# Shaping a minibinder against RsfS

A tryptophan sits among the strand residues of a largely hydrophobic site on the bacterial ribosomal silencing factor RsfS, the target of this 80-residue minibinder. All structures and outcomes here are computed predictions of the interface, not measurements.

Target sequence: MDTLEKLKIALKAALDKKAENPVIIDLKDLTTLADYFLIITVNSDVHGRTIADEIRKKLKEEGIVPLNIEGYDAANWILIDYGDLIVHIFKDEFRELYNLESLWMDAPRVEIADLLPEETGV

Starting binder: MSDPKAFLIMLLKEQIEIAKKKLKEDPEKATIGALYRAIVAREIVIYGADEDEELKEIRDSEEVKELMKKAKEVLEKKLQ

Structure prediction before any mutation:
């Protein structure tokens, strides 16, 4: 499965569970660690775990499992490593604290609207 | 489960090394983005260093401090 399809599935799963402020960063040619970050905000540890669980469930239905999960129990920052995609689930204060977005302020962003169900029938 | 801080450390080290390589090979070819990321990466390291010995080594490294000084100088020239 290509990385953009993984992104669509992960993003939809997160938004279905009320994730806030999603940002997708295109890191191709900027790091060897991933091609994309999906960064989202949650309002509690339970909320973060719920979103992490939903993302894992939806990708597993497509035969995709993470290489690693970190920070799940504390849930201040949950990292789900799918290789070419890394999902970062943050409580708000921790998203500002680690500020991964400023590290790549000049990197291309993937437009969230481009990955959501089309609005042709709005 | 482990803490994603290890991922952050690996990421910051990589970005510092990228800037270091570019400045040694050809400072004029270093992109504004690469130099900016190295500077931001070091600032994030300063934030975390009190709790991590490896981050303290990066924060306190004279080689990294000199690299950041050179990166800022090159970046300022490119932005003028």
């Amino acid at each position: 499965m290509d990385t953009l399809e993984k992104l669509k599935i992960a993003l939809k799963a997160a938004l279905d569970k009320k994730a806030e402020n999603p940002v997708i960063i295109d890191l191709k040619d900027l790091t060897t660690l991933a091609d994309y970050f999906l960064i989202i905000t949650v309002n509690s540890d339970v909320h973060g775990r719920t979103i992490a669980d939903e993302i894992r469930k939806k990708l597993k239905e497509e035969g995709i499992v993470p290489l690693n999960i970190e920070g799940y129990d504390a849930a201040n920052w949950i990292l789900i490593d799918y290789g070419d995609l890394i999902v970062h689930i943050f409580k708000d204060e921790f998203r500002e604290l680690y500020n991964l977005e400023s590290l790549w302020m000049d990197a291309p962003r993937v437009e969230i609207a481009d990955l959501l169900p089309e609005e042709t029938g709005v | 489960m482990s803490d994603p801080k290890a991922f952050l450390i690996m990421l910051l080290k990589e970005q510092i090394e990228i800037a270091k390589k570019k400045l040694k090979e050809d400072p004029e070819k270093a992109t504004i983005g690469a130099l900016y990321r190295a500077i931001v990466a070091r600032e994030i390291v300063i934030y975390g260093a009190d709790e991590d010995e490896e981050l303290k080594e990066i924060r306190d490294s004279e080689e990294v401090k000199e690299l950041m000084k050179k990166a800022k100088e090159v970046l300022e020239k490119k932005l003028q």

Each trial changes the binder and is compared with the reference, the best design up to that point.

## Trial 1: arginine in place of Tyr36

Does this change improve complementarity with the target?

Prediction: Yes, binding improves. In the binder's second helix, Tyr36 only grazes target Ser102 and Met105. Arginine, long and flexible, hydrogen-bonds to the backbone of that serine and rests against the methionine, which probably explains the gain. This variant becomes the reference.

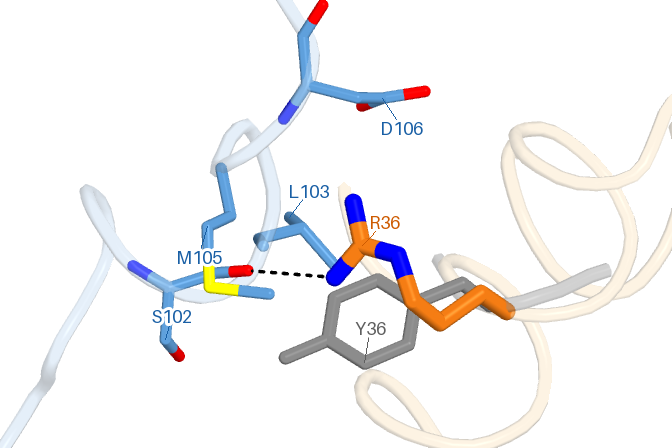
Arginine (orange) in place of Tyr36 (gray), with target Ser102, Leu103, Met105 and Asp106 in blue. Only one of the repeated predictions is pictured each time, with dashes for its possible hydrogen bonds; the text follows the consensus of the predictions, so the two can differ.

## Trial 2: serine in place of Gln15

What happens to binding with serine here?

Prediction: It likely stays put. Gln15, in the first helix, brushes target Leu30, Thr31 and Trp104, and serine gives up these apparently marginal contacts. Binder Arg37 gains a hydrogen bond to the backbone of target Leu103. The reference stands.

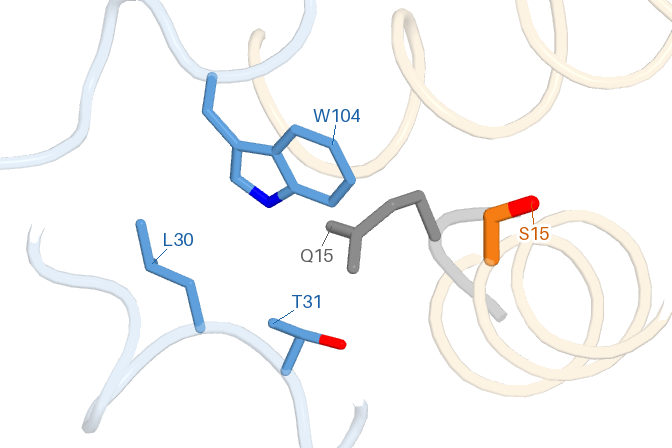
Serine in place of Gln15, with target Leu30, Thr31 and Trp104.

## Trial 3: tryptophan in place of Ile44

Would this variant be a stronger or a weaker candidate?

Prediction: Neither; it seems equivalent. Ile44, in the second helix, just reaches target Tyr98, while tryptophan lies against target Tyr98 and Leu103. The extra hydrophobic contact brings no evident benefit, so isoleucine stays.

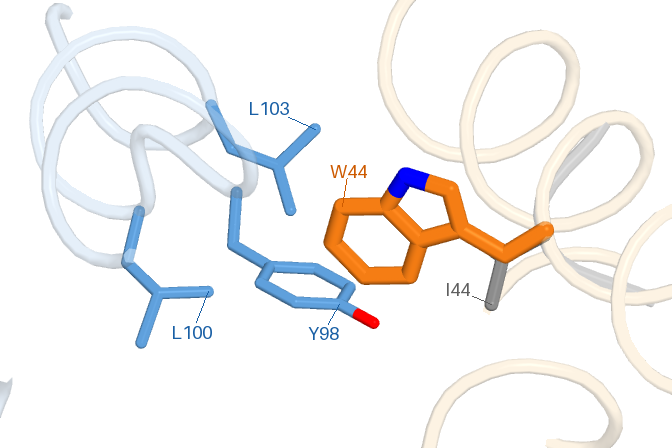
Tryptophan in place of Ile44, with target Tyr98, Leu100 and Leu103, the old binder overlaid on the new pose.

## Trial 4: glutamate in place of Ser2, lysine in place of Arg37

Is binding enhanced by this pair?

Prediction: No, greatly diminished. The variant has no reliable modelled pose. In the reference, binder Ser2 skims target Gly71 and Ala74 from a loop. Binder Arg37, in the second helix, leans on target Leu103 and Trp104 and forms a salt bridge with Asp106. Lysine keeps the charge but lacks the flat guanidinium group, though either change could be responsible. Neither is kept.

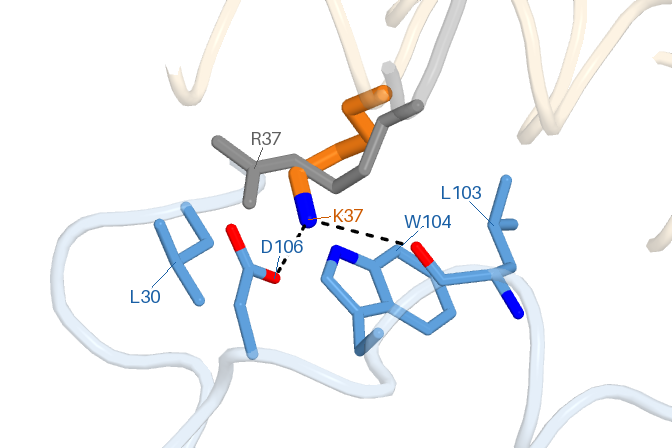
Lysine in place of Arg37, with target Leu103, Trp104 and Asp106.

## Trial 5: isoleucine in place of Lys5, methionine in place of Leu11

Do these first-helix changes improve the fit?

Prediction: Yes, binding improves greatly. Lys5 has no lasting target contact, whereas isoleucine meets target Tyr98. Methionine keeps leucine's contacts with target Leu33, Leu103 and Trp104 and adds Phe37 and Leu100. Fuller hydrophobic packing is a plausible reason, but the two contributions cannot be separated. Both enter the reference.

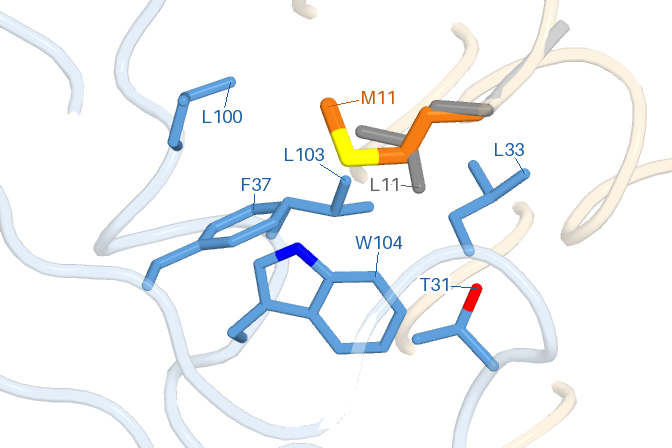
Methionine in place of Leu11, with target Leu33, Phe37, Leu100, Leu103 and Trp104.

## Trial 6: valine in place of Ile5, asparagine in place of Glu14

What happens to binding with both side chains shortened?

Prediction: It likely holds level. Valine still reaches target Tyr98. Asparagine loses the hydrogen bonds that Glu14 makes from the first helix to target Thr31 and Thr32, suggesting that they add little, unless valine compensates. The reference is unchanged.

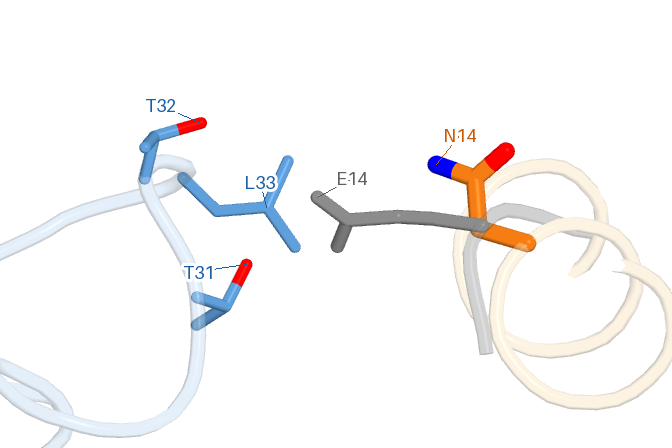
Asparagine in place of Glu14, with target Thr31, Thr32 and Leu33.

## Trial 7: isoleucine in place of Leu8

Would this isomer make a stronger or a weaker candidate?

Prediction: Much weaker, it seems. Leu8, in the first helix, lies against target Trp77 and Tyr98, but isoleucine keeps only the tryptophan. Binder Val40 also loses target Ser102. Branching nearer the backbone may prevent the side chain from spanning both rings. Leucine stays.

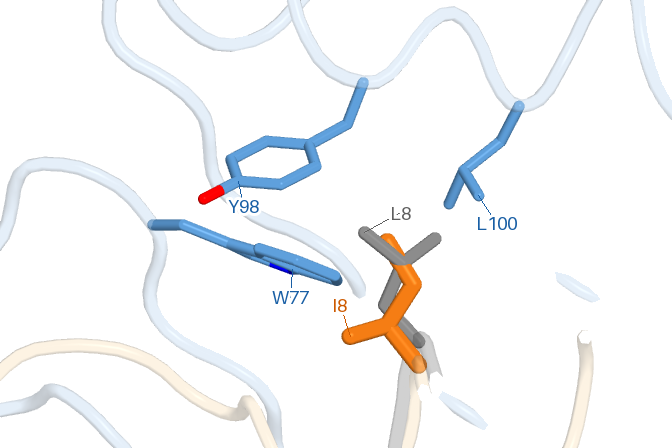
Isoleucine in place of Leu8, with target Trp77, Tyr98 and Leu100.

## Trial 8: glycine in place of both Ser2 and Ala41

Is binding enhanced by the glycines?

Prediction: No, diminished. Light contacts vanish between binder Ser2 and target Glu70 and Gly71, and between binder Ala41 and target Leu103. Glycine may also loosen the opening loop or the second helix. Both changes are dropped.

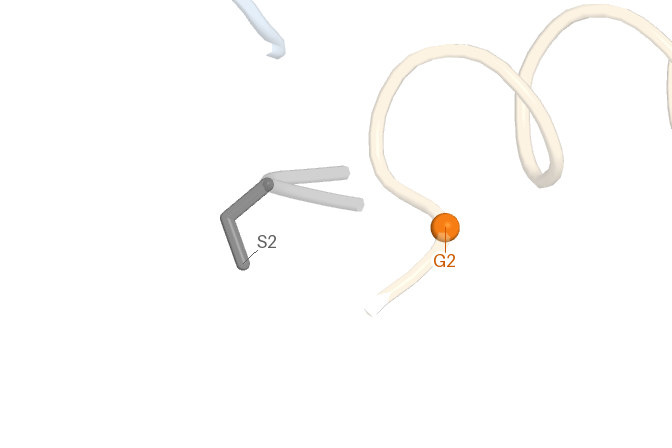
Glycine in place of Ser2, the old binder overlaid on the new pose, with no target residue near enough to draw.

## Trial 9: glutamine in place of Glu14, asparagine in place of Arg37

Do these neutral amides improve complementarity?

Prediction: No, binding worsens sharply. Glutamine still hydrogen-bonds to target Thr31, though not Thr32. Asparagine touches target Leu103 and bonds to its backbone, but loses Trp104 and the Asp106 salt bridge. Since position 14 tolerates a change in trial 6, losing arginine is the likelier cause. The reference stands.

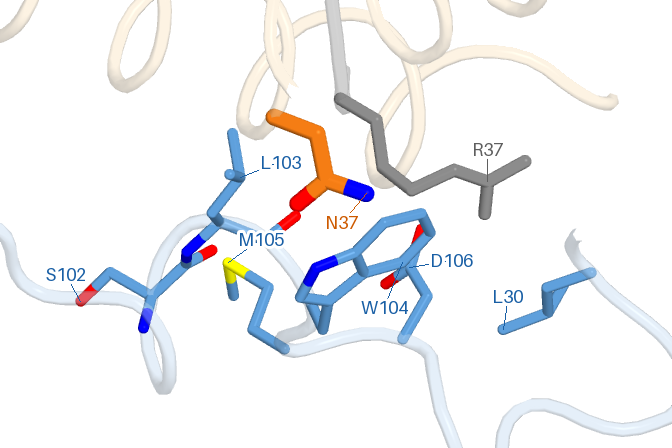
Asparagine in place of Arg37, with target Leu103, Trp104 and Asp106.

## Trial 10: histidine in place of Pro4, phenylalanine in place of Met10

What happens to binding with these rings in the first helix?

Prediction: It likely falls steeply. The variant cannot be placed with confidence. In the reference, binder Pro4 nestles against target Glu70, Trp77 and Leu79, and binder Met10 meets target Leu33. Either bulkier side chain might crowd the interface. Neither is kept.

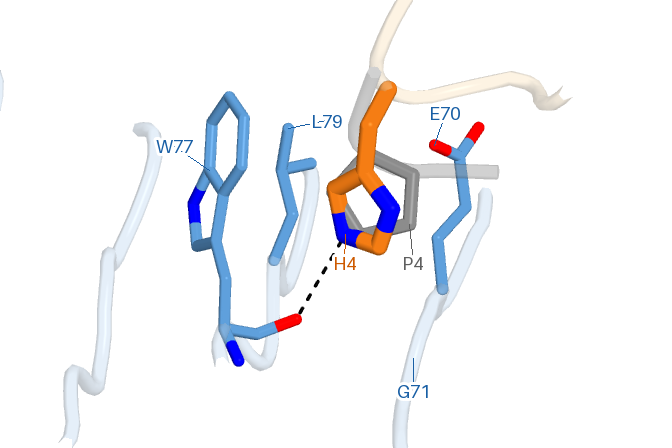
Histidine in place of Pro4, with target Glu70, Gly71, Trp77 and Leu79.

## Trial 11: leucine in place of both Phe7 and Glu14

Would the leucines make a stronger or a weaker candidate?

Prediction: Far weaker, it seems. No dependable pose emerges. In the reference's first helix, Phe7 covers target Leu33, Phe37, Leu79, Ile86 and His88. Leucine may underfill that patch, while at position 14 it cannot replace the hydrogen bonds to the target's threonines. The effects are not separated, and both changes are dropped.

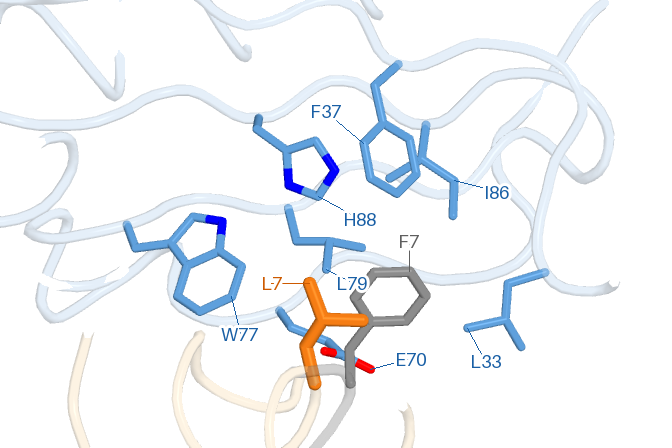
Leucine in place of Phe7, overlaid on the earlier pose, with target Phe37, Leu79, Ile86 and His88.

## Trial 12: lysine in place of Asp3

Is binding enhanced by reversing this charge?

Prediction: No, diminished. Asp3, in the opening loop, grazes target Glu70. Lysine instead lies against target Tyr98 and hydrogen-bonds to it, while binder Ile5 and Leu8 lose that ring. The new contact appears to displace more useful packing, and aspartate stays.

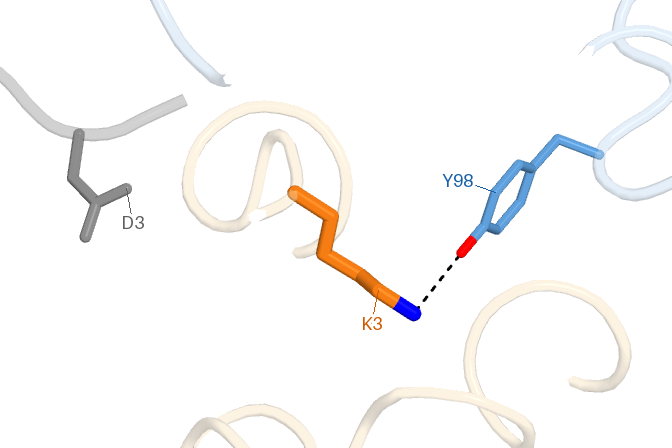
Lysine in place of Asp3, with target Tyr98, the old binder overlaid on the new pose.

## Trial 13: serine in place of Glu14

Does serine here improve the fit to the target?

Prediction: Yes, binding improves. Serine gives up the hydrogen bonds to target Thr31 and Thr32 and makes no persistent contact of its own. Binder Met11 also loses target Leu100, so the contacts do not explain the gain. This variant becomes the reference.

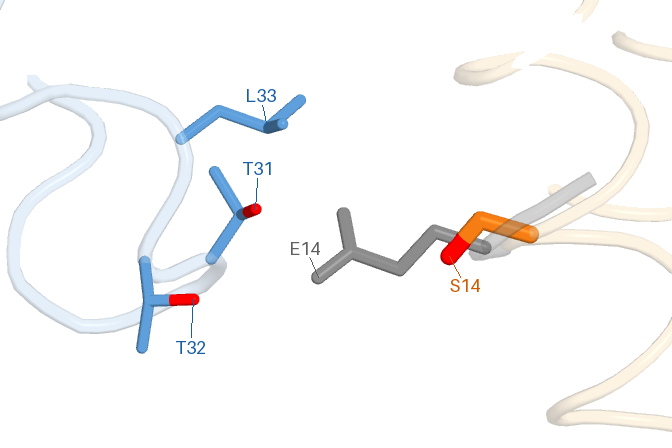
Serine in place of Glu14, with target Thr31, Thr32 and Leu33.

## Trial 14: arginine in place of Met10

What happens to binding with a charge here?

Prediction: It likely stays about the same. Arginine loses methionine's contact with target Leu33, which therefore seems dispensable. The reference keeps methionine.

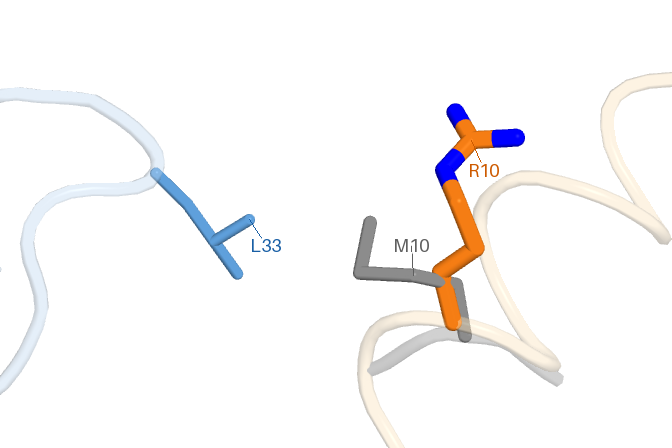
Arginine in place of Met10, with target Leu33.

## Trial 15: alanine in place of Phe7

Would this variant be a stronger or a weaker candidate?

Prediction: Much weaker, it seems. In the reference, the ring contacts target Phe37, Trp77, Leu79, Ile86 and His88; with alanine, the pose is uncertain. This single change supports the idea from trial 11 that the patch needs a large side chain. Phenylalanine stays.

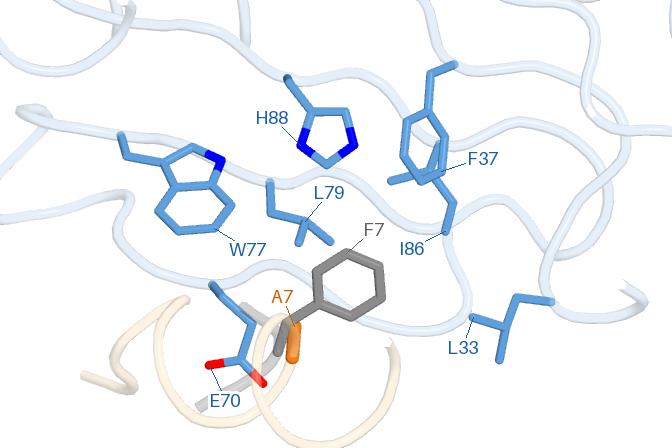
Alanine in place of Phe7, with target Phe37, Trp77, Leu79, Ile86 and His88.

## Trial 16: leucine in place of Ile44

Is binding enhanced by this isomer?

Prediction: No, greatly diminished. In this reference, Ile44 rests on target Tyr98 and Asn99, whereas leucine only skims them and Leu97. Tryptophan, tolerated in an earlier background, does lie against the tyrosine, so firm contact there may matter more than size. Isoleucine stays.

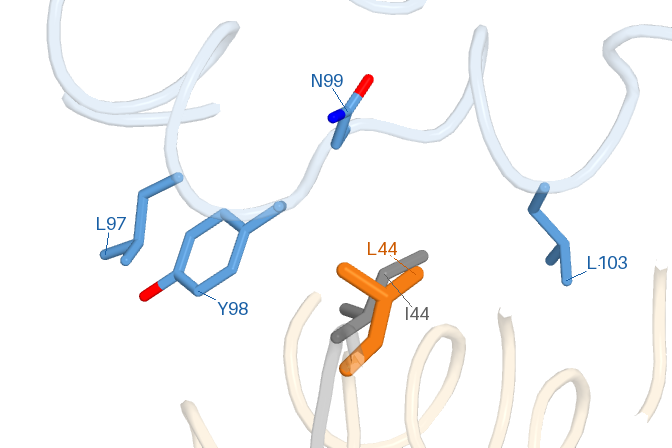
Leucine in place of Ile44, with target Leu97, Tyr98 and Asn99.

## Trial 17: tyrosine in place of Arg37

Does an aromatic ring here improve complementarity?

Prediction: No, binding worsens sharply. The variant has no trustworthy pose. Tyrosine cannot form the salt bridge with target Asp106 and may fit poorly against Leu103 and Trp104. The lysine and asparagine variants also fare badly, albeit with second changes, suggesting that both charge and shape count. Arginine stays.

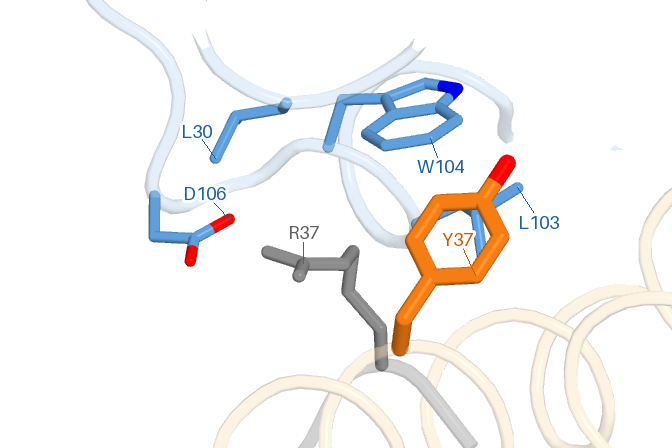
Tyrosine in place of Arg37, overlaid on the earlier pose, with target Leu103, Trp104 and Asp106.

## The resulting design

The best design overall comes from trial 13: MSDPIAFLIMMLKSQIEIAKKKLKEDPEKATIGALRRAIVAREIVIYGADEDEELKEIRDSEEVKELMKKAKEVLEKKLQ

It carries isoleucine in place of Lys5, methionine in place of Leu11, serine in place of Glu14 and arginine in place of Tyr36. Its interface is confidently modelled, and its predicted binding is far better than the starting binder's.

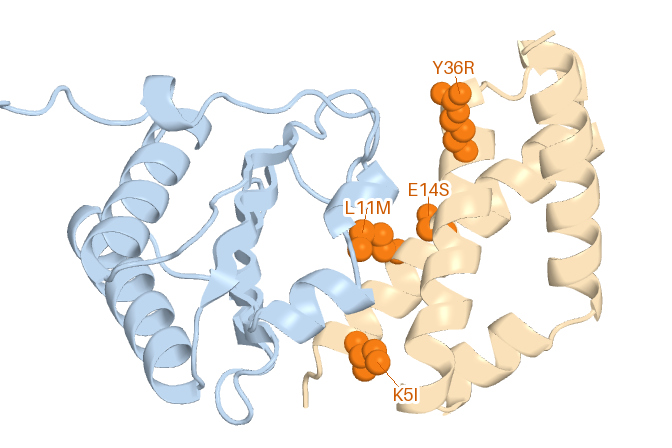
The whole final complex, target pale blue and binder pale orange, with side chains that differ from the start as orange spheres.

## What RsfS wants from a binder

The predictions favor a closely fitted hydrophobic face on the binder's first helix. They call for phenylalanine at 7 against the target's strands and leucine at 8 across target Trp77 and Tyr98. Isoleucine at 5 and methionine at 11 are favored as a pair, and compact proline at 4 is probably worth keeping.

On the second helix, they favor arginine at 37 for target Trp104 and Asp106, arginine at 36 for the backbone of target Ser102, and isoleucine at 44 against target Tyr98. Elsewhere on the binder, serine is preferred to glutamate at 14, while positions 10 and 15 show some tolerance.

The predictions argue against shrinking binder Phe7, replacing Arg37, exchanging leucine and isoleucine at 8 or 44, placing lysine at 3, or putting glycine at 2 and 41 together.